The target was the gamma-glutamylcyclotransferase AIG2-like domain-containing protein from Cytophaga, possibly a single domain of it.

Target sequence: MHIFVYGTLKKTYKNLNAFTAVFHANTEWLCHAVVKGDMYMKDWYPALKLGGENLVFGEIYRINSPVLLETIDQYEDAITQEEYAIKLKHLDPITSDYVRRHIRIDDMECWIYEYLGEVSERMRIENGVFEMR

Starting nanobody, numbered sequentially rather than by an antibody scheme: QVQLQESGGGLVQAGGSLRLSCAGSGRTSSIIMTAWFRQAPGKEREFVSSIFFRGGPTVYRDSVKGRFTIARDNAANAVYLQMNSLKPEDTAVYYCAADLKNEPDSYWGQGTQVTVSS

The predicted pose of the binder on its target:
Amino acid sequence: MHIFVYGTLKKTYKNLNAFTAVFHANTEWLCHAVVKGDMYMKDWYPALKLGGENLVFGEIYRINSPVLLETIDQYEDAITQEEYAIKLKHLDPITSDYVRRHIRIDDMECWIYEYLGEVSERMRIENGVFEMR
Amino acid sequence: QVQLQESGGGLVQAGGSLRLSCAGSGRTSSIIMTAWFRQAPGKEREFVSSIFFRGGPTVYRDSVKGRFTIARDNAANAVYLQMNSLKPEDTAVYYCAADLKNEPDSYWGQGTQVTVSS
């Protein structure tokens, strides 16, 4: 299975926290990639809103351990796209920071984390590239 | 602030066992993940195992899977690494690290030496 990352989990991002090391020890880097979306700086981390005409630059990894995806969900405070849809249908409160979505990038099916919180234009990263601060 | 202290390292013969402890103090309720890493002389620090505070999945480096077990004791604010069937290549300084919710940097312990003799 594949994942597209655009923030602190990128190989080129140099914040060497423990979870970044866990991620890289359990994945295989494949390529650079691009998705349509708007990227924001929320405090110290990136927030992606999918869609629109702008581009977000990231990297695709192969997940070698089936359990790693659950690990990333917990780290990101994310819900699945299926859980998100159920909560919306039932008008249940959503407290998660991200929803994990499945999208197609070129000929690959990829997981991606979309930010659910509020953003403003002041937070926008115009060139779609999250970089080391 | 969170402070981490490893213990339980030592010298053991190949095939033996050790149990490492990572004791946390300070704002331990904010910890979302604890992980073990190791570093042999002249080598890069490498991932060993990780565990989430809220009972999520455990993850292991392939070379230790089936030999090492990570476990958490929330009442003691501690994470353990049970190391069985030890090999000379497991010789390293072992570090625990914790990530906190909404903080960019990890907290690291000082390390504990594990030496496996043949």

All structures and binding changes described here were computational predictions, and none was observed in an experiment.

The first design carried E103L in the binder's CDR3, and its hold on the target was predicted to stay about the same. The glutamate had only grazed the target's loop residue W44, and leucine did no more, so trading charge for a hydrophobic group added no packing. The starting nanobody remained the running best.

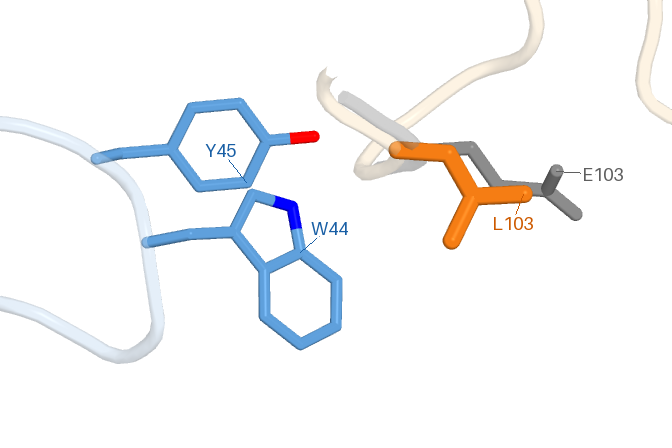
E103L is shown near the target's W44 and Y45, with the old side chain gray, the new one orange and target residues blue. These views use one predicted model apiece and draw its polar contacts as dashes; the text goes by what most predictions agree on, which may be fewer bonds.

The predicted outcome for N102I, also in CDR3, was a wash against the running best. The backbone of N102 had hydrogen-bonded to the target's W44, whereas isoleucine merely brushed that residue. Losing the bond carried no evident net cost, but the mutation was not kept.

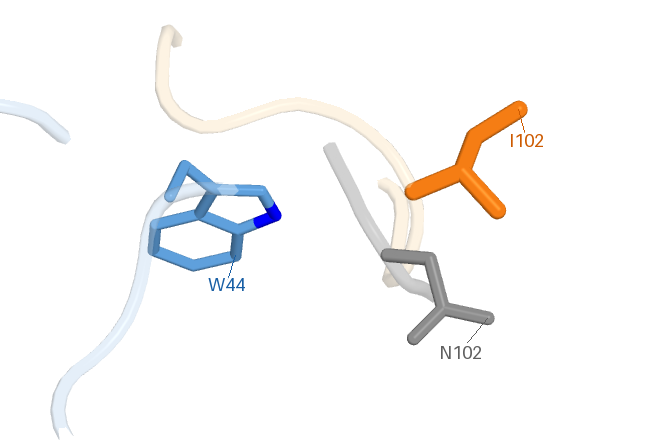
N102I is shown beside the target's W44.

With E103Y in place, the target was predicted to be held about equally tightly. An aromatic ring could in principle have stacked on the target's W44, but tyrosine stayed as peripheral as glutamate and leucine had been. Position 103 appeared to matter little, and glutamate was retained.

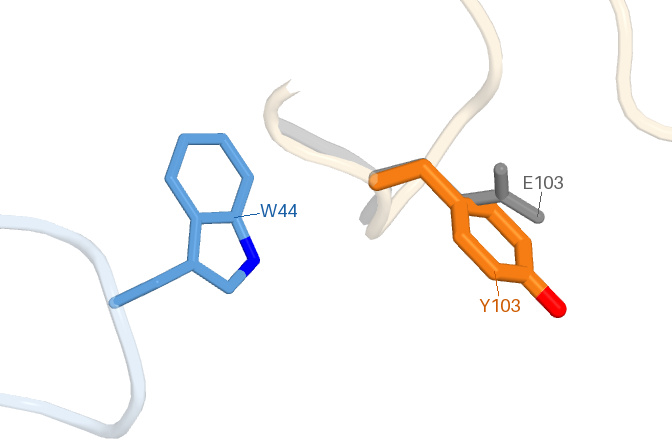
E103Y is shown with the target's W44.

With T58F in CDR2, the binder was expected to bind about as tightly as before. Both threonine and phenylalanine made only glancing contact with the target's V67. The larger hydrophobic side chain apparently had little to bury itself against, and it was dropped.

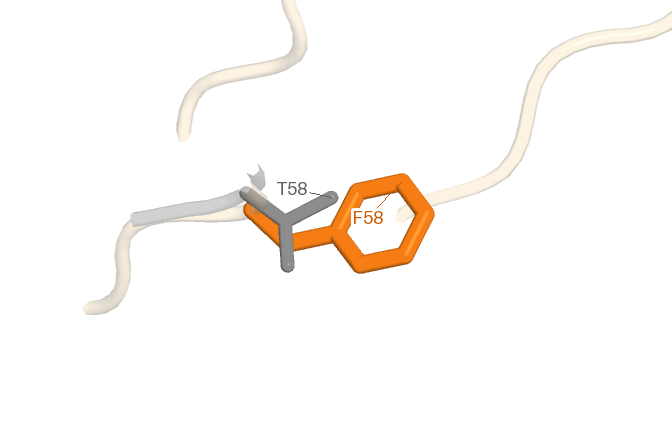
T58F is shown with no target residue close enough to be drawn.

When S50R was introduced in CDR2, the predicted hold loosened sharply. Serine had sat just within reach of V22 on a target helix, and the arginine variant gave no reliable pose from which to read contacts. A long, charged side chain was plausibly hard to accommodate beside this hydrophobic residue. Serine stayed.

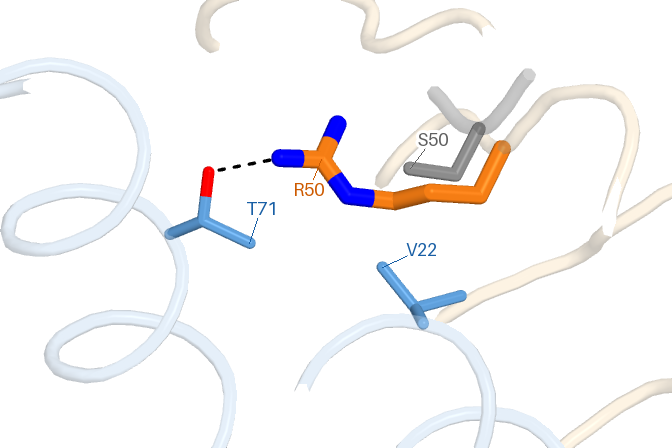
S50R is shown with the target's V22 and T71.

For M33V in CDR1, the computed result against the running best was a loss. Methionine had packed against the target's A18, F19 and V22, but valine scarcely reached A18 and F19. The binder's W108 gained packing on the target's L16, which did not compensate. The shorter side chain probably left this hydrophobic patch underfilled, and it was rejected.

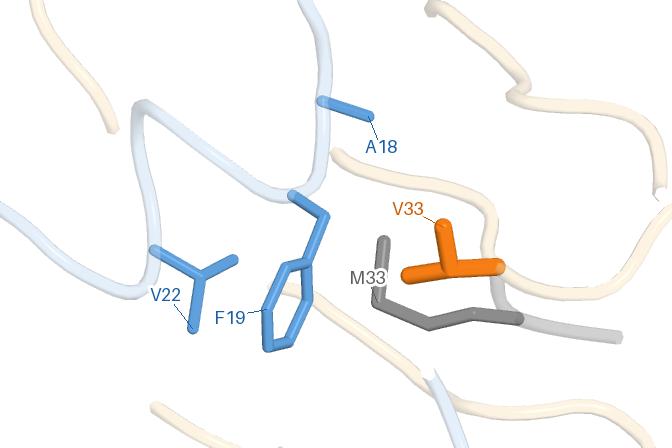
M33V is shown against the target's A18, F19 and V22.

V59A, in CDR2, was predicted to leave the target more weakly held. Valine had rested on the target's helical T71, while alanine only skimmed the target's V22 and N26. In CDR3, the binder's K101 gained packing on the target's D77, and S106 lost its packing on the target's N17. Valine's extra bulk seemed to help seat the binder, and it was retained.

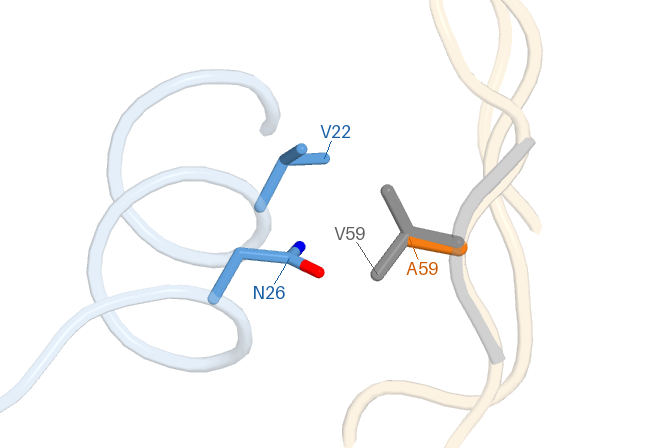
V59A is shown with the target's V22 and N26, the old binder laid onto the new pose.

With N102G and S106A together in CDR3, the binder was expected to bind far more tightly. Glycine preserved the backbone hydrogen bond to the target's W44. Alanine still packed on the target's N17, though serine's hydrogen bond to the backbone of the target's A18 was gone.

Elsewhere, the backbones of the binder's R54 and G56 formed hydrogen bonds to the target's Q74, the binder's M33 shifted from the target's V22 to Y75, and K101 lost its salt bridge to the target's D77. Smaller side chains may have let CDR3 settle and the binder reseat, but neither mutation was tested alone, so neither could take the credit. This design became the running best.

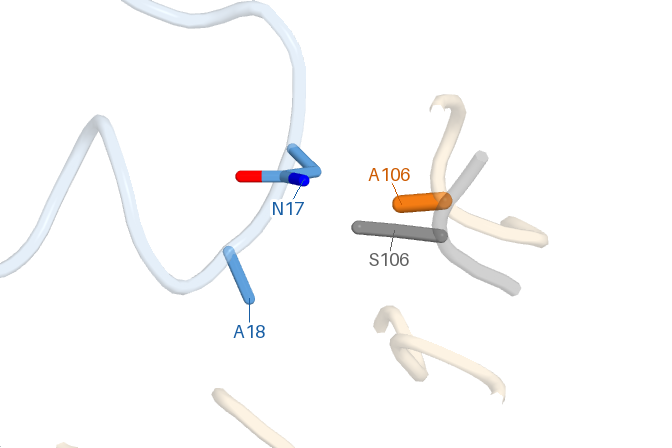
S106A is shown beside the target's N17 and A18.

Once D105Y was added in CDR3, the modelled hold loosened. Aspartate had lightly touched the target's loop residues L16 and N17, and tyrosine packed against L16. The binder's F52 also gained the target's F19, but M33 lost the target's Y75, and the backbone bonds from R54 and G56 to the target's Q74 disappeared. The ring seemed to win local contact by disturbing the fit elsewhere, and it was discarded.

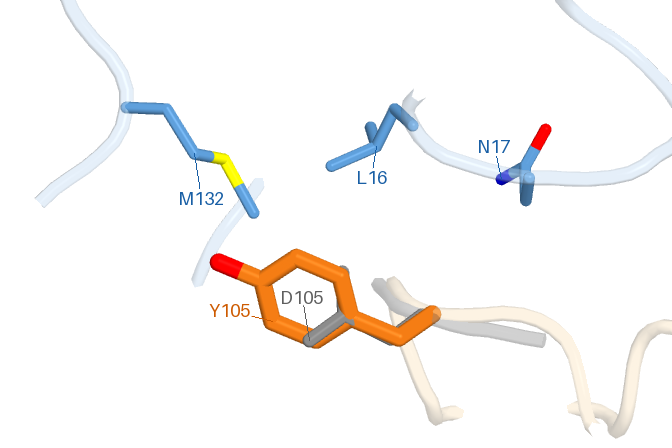
D105Y is shown with the target's L16, N17 and M132.

The predicted outcome for D105S, compared with the running best, was a gain. Serine grazed the target's L16 and N17 just as aspartate had, so the contacts did not explain it. Removing a charge beside a leucine may have helped, though the tyrosine result suggested that the replacement also had to be small. D105S joined the running best.

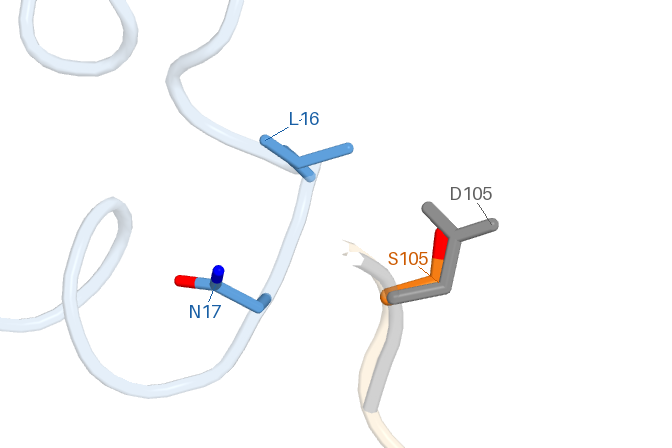
D105S is shown near the target's L16 and N17.

With M33F in CDR1, the target was predicted to be held more tightly. Methionine had by then been packing on the target's F19 and Y75; phenylalanine kept these and added A18, V22 and T71, spanning both helical stretches. The backbone bonding to the target's Q74 passed from the binder's R54 and G56 to G55, and P57 lost the target's V67. A broad, rigid ring probably filled the space that valine had left open. M33F was carried forward.

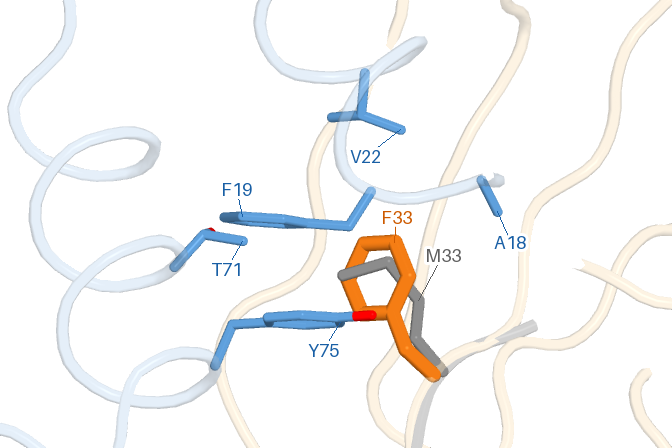
M33F is shown among the target's A18, F19, V22, T71 and Y75.

With D99I in CDR3, the binder was expected to bind far less tightly. Aspartate had packed against the target's N17, A18 and Y75, and hydrogen-bonded to Y75 and to the backbone of A18 and F19. A carboxylate is well suited to the exposed backbone amides at the start of a helix, which isoleucine's side chain cannot satisfy. No trustworthy pose emerged for the variant, so the loss of this anchor was only the likely cause. Aspartate stayed.

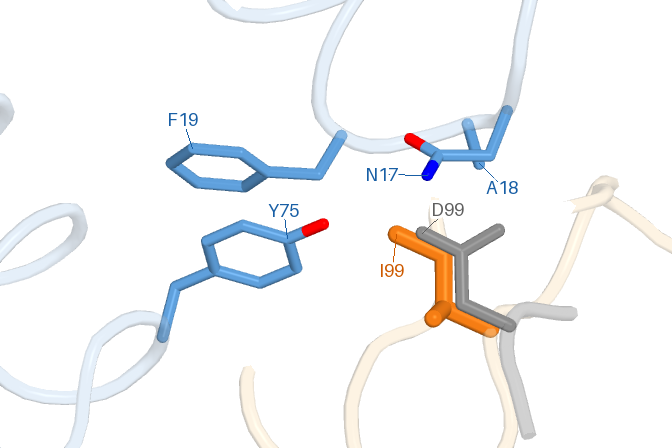
D99I is shown with the target's N17, A18, F19 and Y75.

When F52N was made in CDR2, the predicted grip held roughly steady. Phenylalanine had lain against the target's T71, Q74 and Y75; asparagine packed only on T71 but also hydrogen-bonded to its backbone. The binder's S50 and P57 gained packing on the target's V22 and Q74, respectively, while G55 lost its bond to Q74. The new contacts apparently offset the missing ring, and the running best was unchanged.

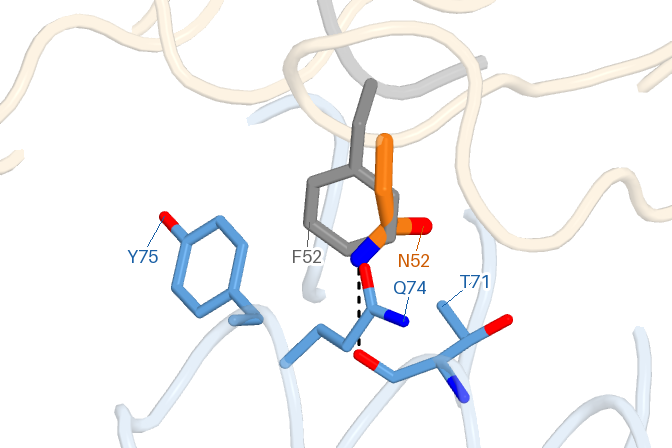
F52N is shown beside the target's T71, Q74 and Y75.

For F33S, the computed result against the running best was a large loss. Serine kept no stable contact with the target's A18, F19, V22, T71 or Y75, all of which the ring had covered. The binder's I32 and D99 also lost, respectively, packing and a hydrogen bond with the target's Y75, and G55 lost its bond to the target's Q74. New packing by the binder's F52 and P57 did not make up for this. As with valine, too little hydrophobic bulk was the likely problem, and F33 was retained.

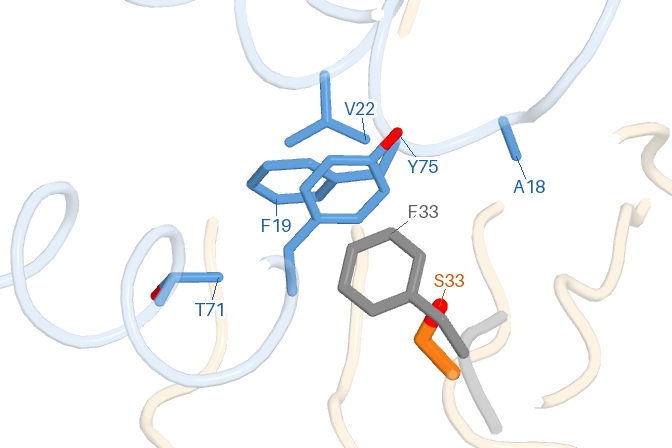
F33S is shown with the target's A18, F19, V22, T71 and Y75.

G55L, in CDR2, was predicted to weaken the hold on the target. Glycine's backbone had hydrogen-bonded to the target's Q74, which leucine hardly touched. The binder's F47 and P57 picked up the target's N26 and Q74, but F33 lost packing on the target's T71, and D99 on Y75. Glycine may have allowed a loop shape that leucine could not adopt, and it was kept.

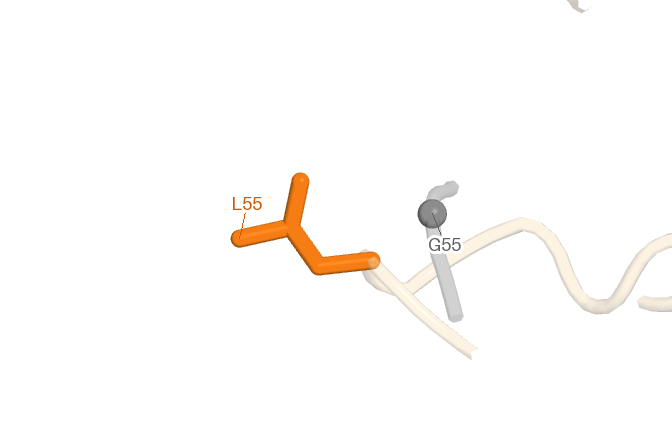
G55L is shown with no target residue near enough to be drawn.

With S50R, now made on the current running best, the binder was again expected to bind far less tightly. Where serine had only brushed the target's V22, arginine packed on V22 and T71 and hydrogen-bonded to T71. However, the binder's F33, F37 and P57 lost packing on the target's T71, A18 and E70, respectively. Arginine seemed to crowd out its neighbors, which would also fit its earlier result, and it was rejected.

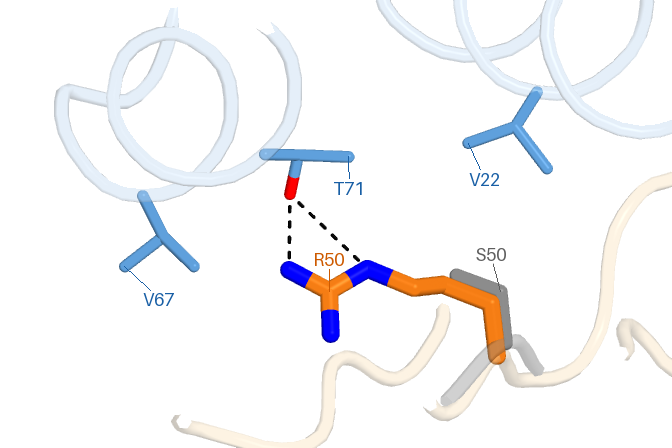
S50R is shown with the target's V22, V67 and T71.

When P57F in CDR2 was combined with S105G in CDR3, the modelled hold loosened greatly. Proline had packed on the target's E70 and T71, and phenylalanine exchanged T71 for Q74. Glycine, like serine, only skimmed the target's L16 and N17. The binder's R54 gained a hydrogen bond to the target's Q74 and a salt bridge to D77, but I32 and F33 lost the target's Y75, and F33 also lost T71. New polar contacts apparently could not replace central packing. The loss could not be assigned to either mutation alone, and neither was kept.

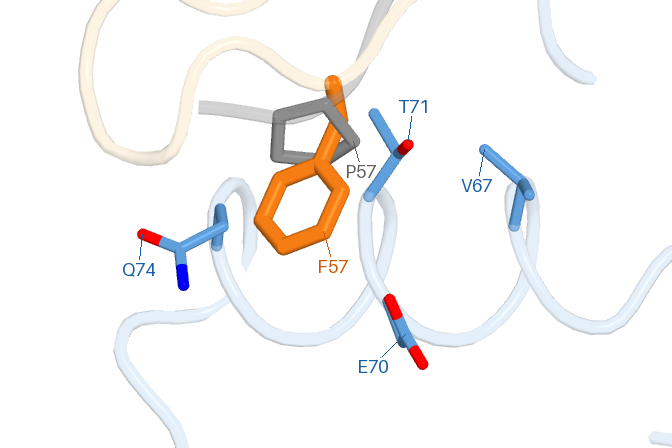
P57F is shown against the target's V67, E70, T71 and Q74.

The predicted outcome for A35D in CDR1, relative to the running best, was a large loss. Alanine had sat at the edge of contact with the target's A18 and V22, and the aspartate variant could not be placed with confidence. Burying a charge against these nonpolar residues was a plausible cause. Alanine stayed.

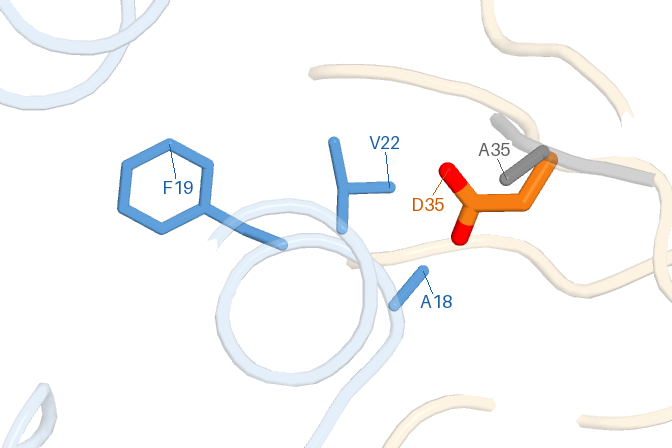
A35D is shown with the target's A18, F19 and V22, the variant laid onto the earlier design's pose.

The best design overall carried M33F, N102G, D105S and S106A. It was predicted to bind far more tightly than the starting nanobody, with a confidently modelled interface.

Final sequence: QVQLQESGGGLVQAGGSLRLSCAGSGRTSSIIFTAWFRQAPGKEREFVSSIFFRGGPTVYRDSVKGRFTIARDNAANAVYLQMNSLKPEDTAVYYCAADLKGEPSAYWGQGTQVTVSS

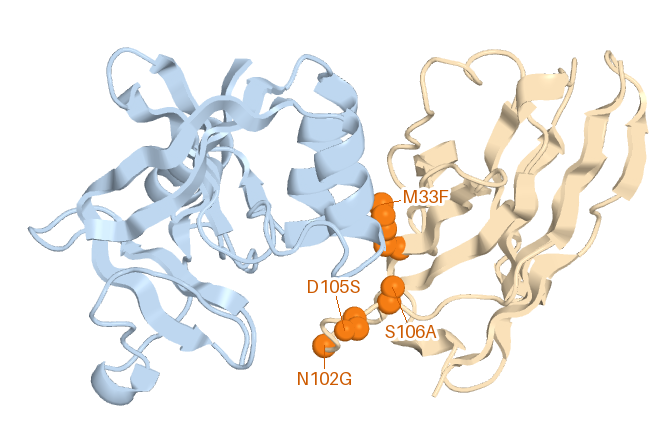
The final complex is shown with the target pale blue, the binder pale orange and the side chains that differ from the start as orange spheres.

On this target, the predictions favored a large hydrophobic side chain at binder position 33, with phenylalanine best among those tried, covering the target's A18, F19, V22, T71 and Y75. They also favored keeping D99 as a polar anchor to the target's Y75 and the backbone of A18 and F19. Around this center, the binder's I32, framework residues F37 and F47, and P57 packed on the target's helices, while P104 lay against the target's W44 and M132. Valine was preferred to alanine at binder position 59, and glycine to leucine at 55. Position 52 accepted either a ring or a hydrogen-bonding amide.

In CDR3, the predictions favored small, uncharged residues: serine at 105, and G102 with A106 as a pair. The substitutions tried at 58 and 103 offered nothing. The models argued against shrinking position 33, putting large or charged groups at 50 or a charge at 35, and adding peripheral contacts at the expense of packing on the target's T71 and Y75.